User: The target is a polymerase beta nucleotidyltransferase domain-containing protein from Bacillota: MNQFGISEELLNSIICILKKNKFVNLAYIFGSRARGDFRANSDIDICIFGELSHIELNLITDKFLELNTPLDFDVVNFEKIKKEEFKKSILRDGVKIYERKNI

The starting design is a 92-residue minibinder: PSPRERREGEREAAERAARNRAQLSPASLRLIEEVGEALARLGIPPKLAAKIHDLVVPAIKREHPGISEEVEDFIRLEFFAYYKAAKRRLAQ

Here is the predicted structure of the unmutated complex.
Amino acid sequence: MNQFGISEELLNSIICILKKNKFVNLAYIFGSRARGDFRANSDIDICIFGELSHIELNLITDKFLELNTPLDFDVVNFEKIKKEEFKKSILRDGVKIYERKNI
Amino acid sequence: PSPRERREGEREAAERAARNRAQLSPASLRLIEEVGEALARLGIPPKLAAKIHDLVVPAIKREHPGISEEVEDFIRLEFFAYYKAAKRRLAQ
């Protein structure tokens, strides 16, 4: 188990899905699993940074939901968040799990 | 982290798991295992399997009044470990 309370295998699977989508530039885990106050059944909260349509975000979420885990996912697009306080909390508490390297 | 820090963390996690397991009767431990394996054999997807197992958790809690959130979390983790192991065996 890692700092998020999920297996390294599951975390690597999440990263693999993010990596395969060329519109994803950066991703954070946020919420309770980033803060460390999660329960075993807490959702995995993921914030994605990139020029993603609603459809593309839904396709990524569907792939996460197909993973071999009992857990649900809450996936948000940082650039679509309207409340500045929510954006600030993600940047404050969030933990980077993926960043695309160009060239 | 250092190799020493990794070994220390793993030992501490194993000790916590052993303490949590000791809070549960053999019957409750068998139920966790059997439900996990049965749901895997039935081909129930992971998320639905967890929801079905959540219907079993209250019965375990009735057998063990006053268990902590840590032990309750252990029950869920242990269930999914058995489910995954059974699922791997079926895929071979």

Where do they meet?

Expert: Binder helices 3 and 4 face a site made mostly of target loops, one stretch carrying R39, A40 and N41, the other running from L65 to D72. All structures and outcomes here come from computation, not experiment. Each step is compared with the parent, the best design so far.

User: What does L77W/Y83Q/K84Y do? In helix 4, L77 rests against target A40, while Y83 and K84 graze target N68.

Expert: It ranks worse, with no reliable pose. Tryptophan may be too bulky beside A40, but the substitutions cannot be judged separately.

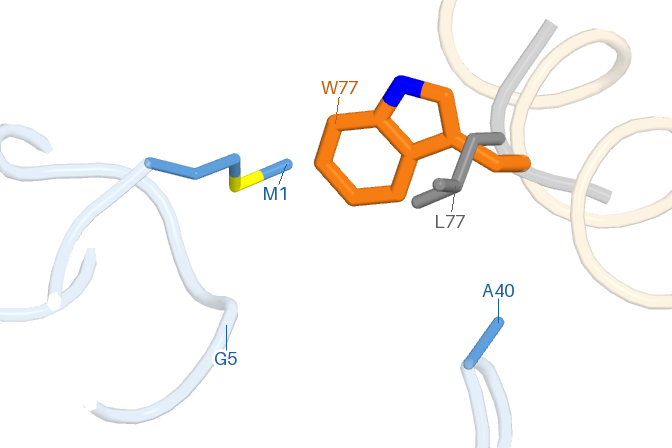
L77W is overlaid on the parent's pose near target M1, G5 and A40, with the old side chain gray, the new one orange and target residues blue. These views use one predicted model apiece and draw its polar contacts as dashes; only those that persist from model to model count as bonds in the text.

User: And R76K/F80E/Y83P? R76 touches target N41 and lies near the like-charged R39, F80 covers target N68, T69 and P70, and Y83 brushes N68.

Expert: Predicted affinity is lower, and the binder's placement is uncertain. A charge replacing an aromatic ring could be costly, as could a proline inside helix 4.

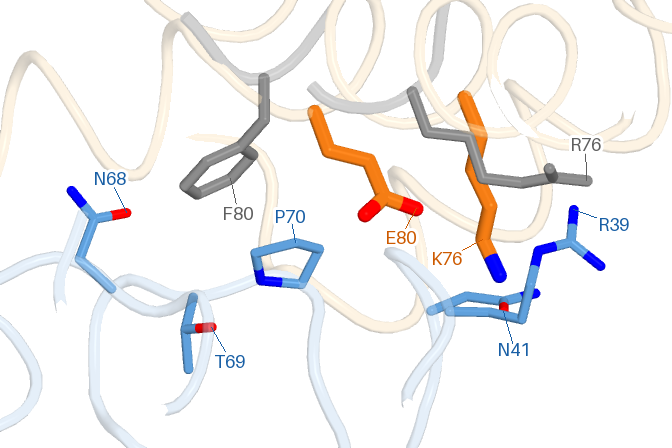
F80E and R76K are overlaid on the parent's pose near target R39, N41, N68, T69 and P70.

User: What about E69D/E72F/D73L? Binder E69 and D73 form salt bridges with target R39, which E72 only skims. D73 also hydrogen-bonds to the target's A40 backbone.

Expert: Computed binding goes down, and no dependable pose emerges. Stripping negative charge from around the arginine is a plausible cause.

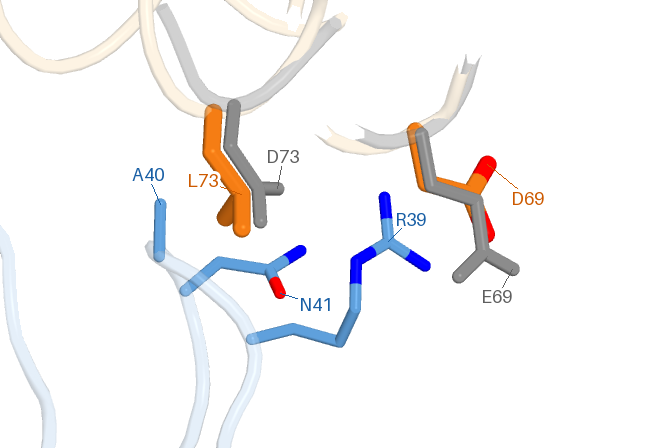
D73L and E69D are placed on the parent's pose beside target R39, A40 and N41.

User: Suppose E72D comes alone, shortening the binder glutamate that skims target R39?

Expert: That is a predicted loss, without a trustworthy pose. The charge is unchanged, so reach or aspartate's poorer fit in helices may matter.

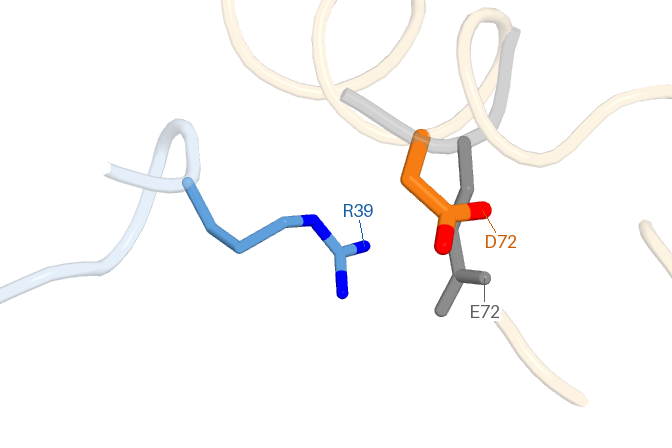
E72D is placed on the parent's pose beside target R39.

User: And D73G, at the aspartate that links target R39 and A40?

Expert: It ranks worse, leaving the starting design as parent. The pose is unresolved, but glycine cannot supply the carboxylate's bonds and may loosen the helix.

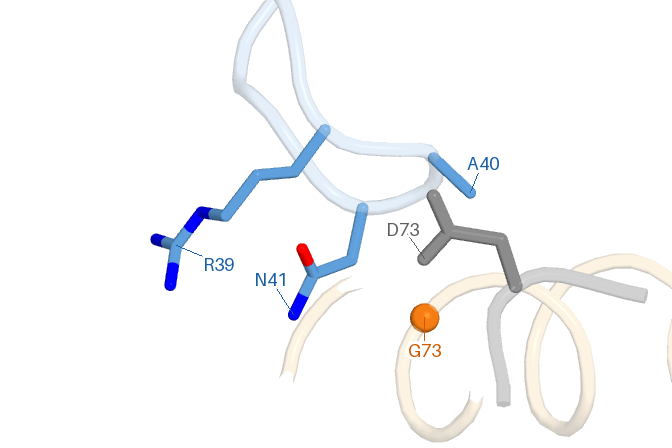
D73G is shown with target R39, A40 and N41.

User: How does K84F fare? That helix 4 lysine hardly reaches target N68.

Expert: Predicted affinity is much higher, and this becomes the parent. F84 lies against target N68 and P70, and a ring probably suits proline's nonpolar surface better than a charged chain does. Binder P46 also gains P70, and K47 gains hydrogen bonds to the target backbone at L65 and T69. Meanwhile, binder A50 loses target P70 and F80 loses target T69.

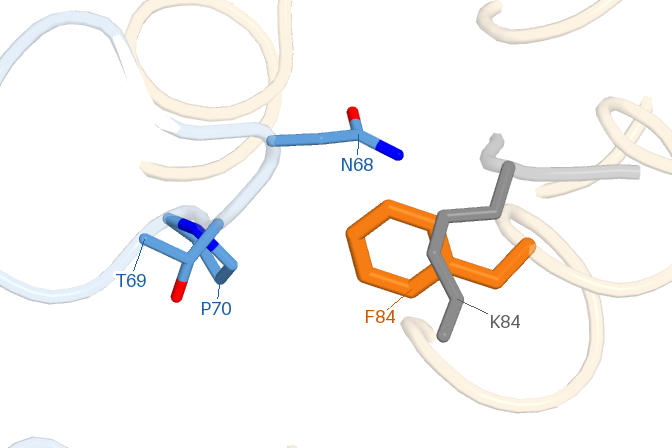
K84F is shown with target N68, T69 and P70.

User: What does D73W do on this parent? D73 still holds target R39 and A40.

Expert: It brings a large predicted loss and no reliable pose. With both tiny glycine and bulky tryptophan faring poorly, the missing carboxylate is the likely common cause.

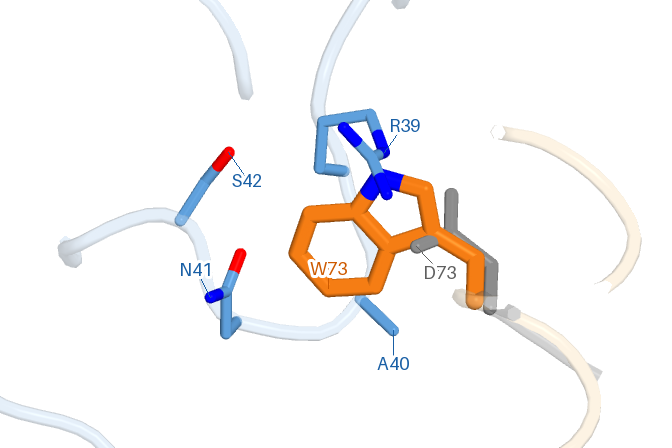
D73W is overlaid on the parent's pose near target R39, A40, N41 and S42.

User: And P1Y/K47S/L77F? P1, in a loop, has no stable target contact, and L77 meets target A40. K47, in helix 3, touches target L65 and P70 and hydrogen-bonds to the backbone of L65, T69 and L71.

Expert: Computed binding drops sharply, and the placement is uncertain. Serine is probably too short to replace lysine's bonds, though the other substitutions may contribute.

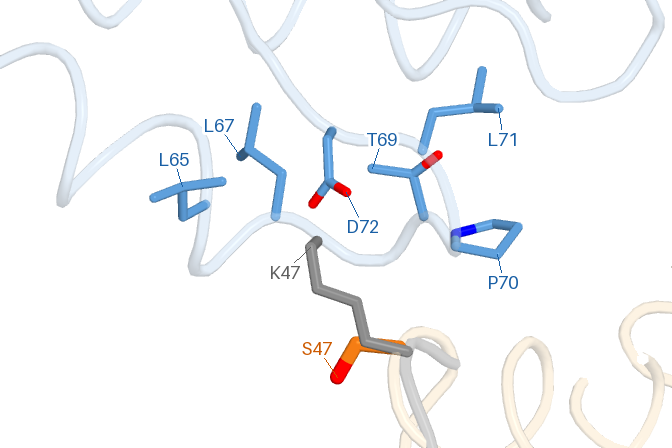
K47S is overlaid on the parent's pose near target L65, T69, P70 and L71.

User: What about R76F? In the parent, this helix 4 arginine sits against target A40 and N41.

Expert: It ranks far better and is carried forward with K84F. F76 keeps those contacts and adds target P70 and L71, spanning both loops. Binder K47 now also leans on L71, and binder E72 forms a salt bridge with target R39. The ring likely fills a nonpolar patch, while removing a positive charge may free E72 to pair with R39.

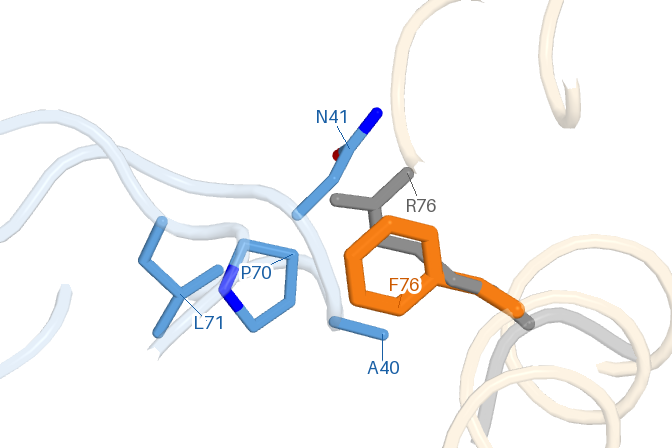
R76F is shown with target A40, N41, P70 and L71.

User: And K87N? Near the end of helix 4, K87 hydrogen-bonds to target N68.

Expert: It is predicted to be harmless but no real help, so the parent stays. N87 makes no lasting target contact, suggesting that the bond contributes little.

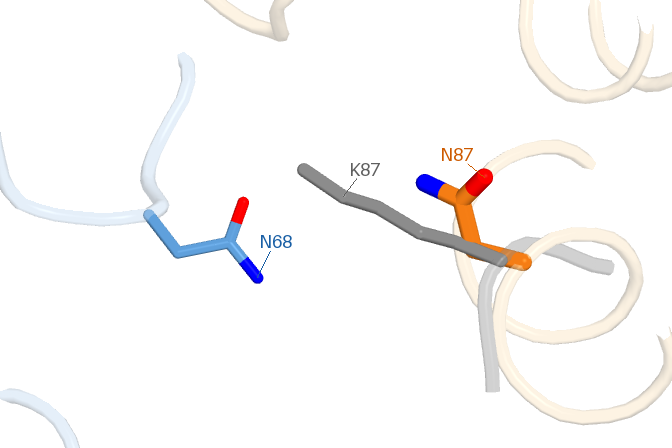
K87N is shown with target N68.

User: What happens with F80L, where the ring rests on target P70?

Expert: Predicted affinity is much lower. L80 still touches P70, but binder F76 loses target P70 and L71, and K47 no longer leans on L71. The F80 ring seems to brace its neighbors in a way that leucine cannot.

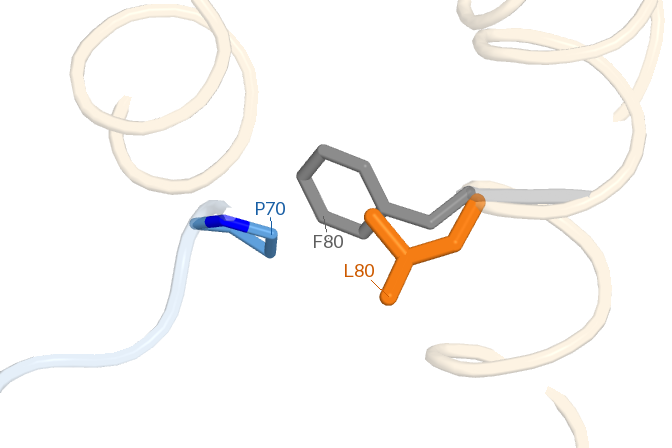
F80L is shown with target P70.

User: How about P46Q/E69S/K87Q? P46, in helix 3, lies against target N68, T69 and P70. E69 pairs with target R39, and K87 bonds to N68.

Expert: The combination is predicted to be harmful. Q46 and Q87 both hydrogen-bond to N68, and Q46 still touches T69 and P70. However, S69 scarcely reaches R39, and binder K47 loses its hold on target L65. Either loss could explain the result.

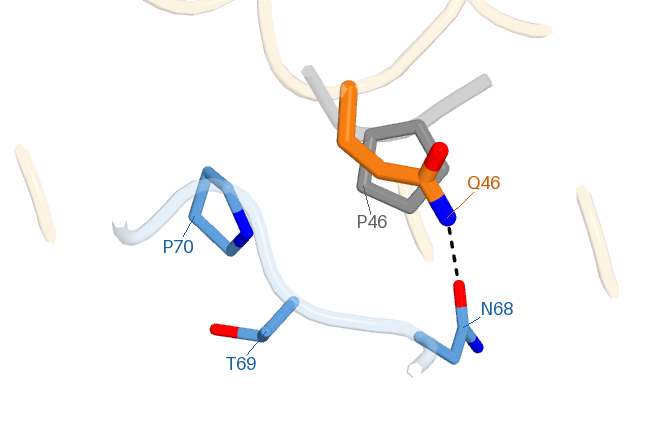
P46Q is shown with target N68, T69 and P70.

User: And L77N, at the leucine resting on target A40?

Expert: Computed binding is about the same, and the parent is kept. N77 only grazes A40, so close nonpolar contact here appears dispensable.

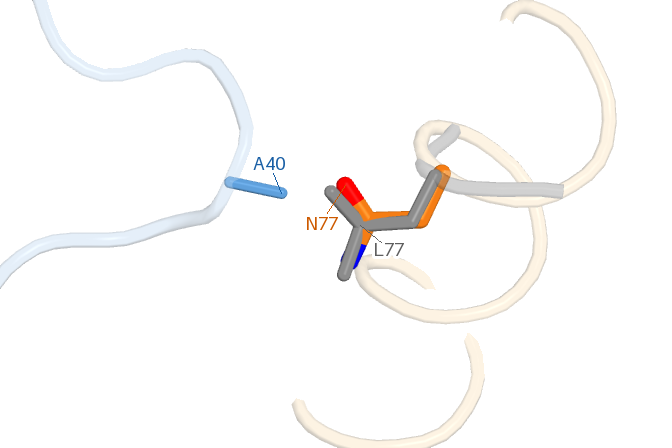
L77N is shown with target A40.

User: What does D54E do? This helix 3 aspartate has no consistent target partner.

Expert: It ranks about level and is not carried forward. E54 finds no partner either, and binder K47 stops leaning on target L71 at no apparent cost.

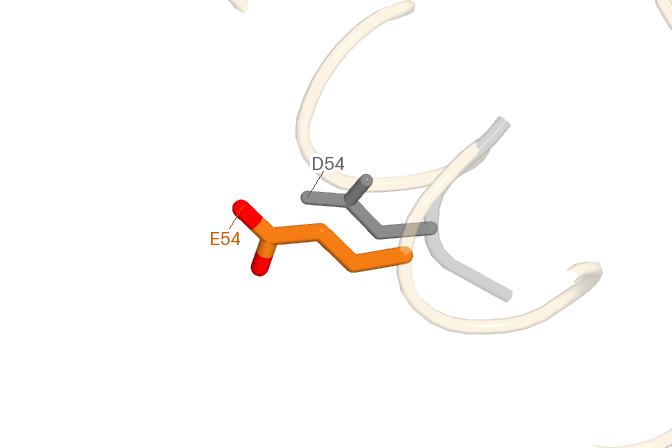
D54E is shown with no target residue close enough to draw.

User: And N20A/E69N/K87Q? N20, in helix 1, has no stable target contact, E69 forms a salt bridge with target R39, and K87 bonds to target N68.

Expert: This is a predicted gain, and all three substitutions enter the parent. N69 lies against R39 and hydrogen-bonds to it, Q87 keeps the bond to N68, and binder K47 stops leaning on target L71. These contacts do not clearly explain the gain. Alanine may stabilize helix 1, but no substitution can be credited alone.

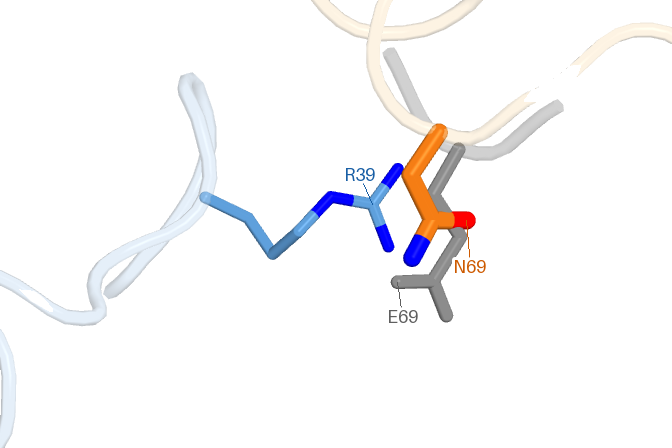
E69N is shown with target R39.

User: What about D73E? The aspartate has its salt bridge to target R39 and its bond to the A40 backbone.

Expert: Computed binding falls steeply. E73 keeps the bond to A40 but loses R39, and binder E72 loses its salt bridge too. The longer side chain probably misplaces the charge, so geometry seems to matter alongside the carboxylate itself.

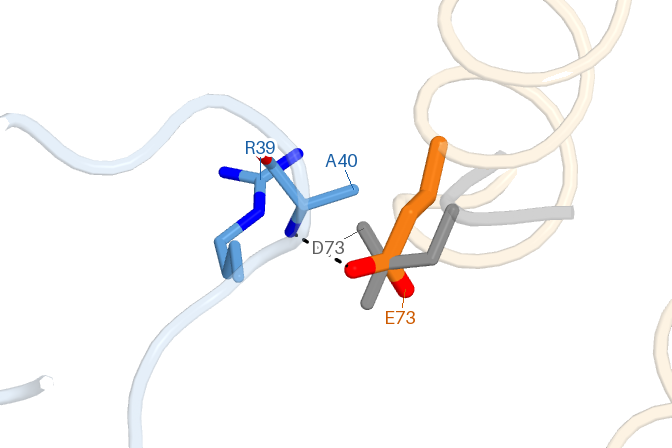
D73E is shown with target R39 and A40.

User: Which design ranks best overall?

Expert: The one carrying N20A/E69N/R76F/K84F/K87Q, which ranks far better than the start and has a confidently predicted interface: PSPRERREGEREAAERAARARAQLSPASLRLIEEVGEALARLGIPPKLAAKIHDLVVPAIKREHPGISNEVEDFIFLEFFAYYFAAQRRLAQ

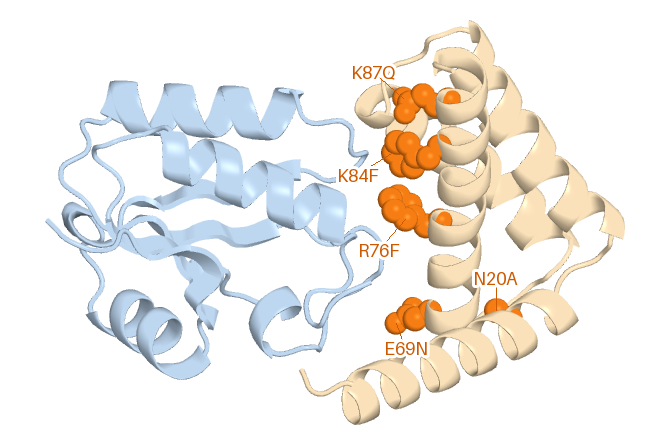
The whole final complex is shown with the target pale blue, the binder pale orange and side chains that differ from the start as orange spheres.

User: What does this target want from a binder?

Expert: The predictions favor phenylalanines at binder positions 76, 80 and 84, clustered around target P70, with F76 also reaching across to A40 and N41. They favor aspartate at binder position 73 to join target R39 and the A40 backbone, supported by glutamate at 72. In helix 3, the best design keeps P46 against the target loop and K47 bonded to its backbone, although neither is varied alone.

Binder positions 54, 77 and 87 tolerate the single polar substitutions tried, and position 69 need not be acidic, at least as asparagine alongside N20A/K87Q. The predictions argue against replacing D73, even with glutamate, shortening E72, or trading the F80 ring for leucine.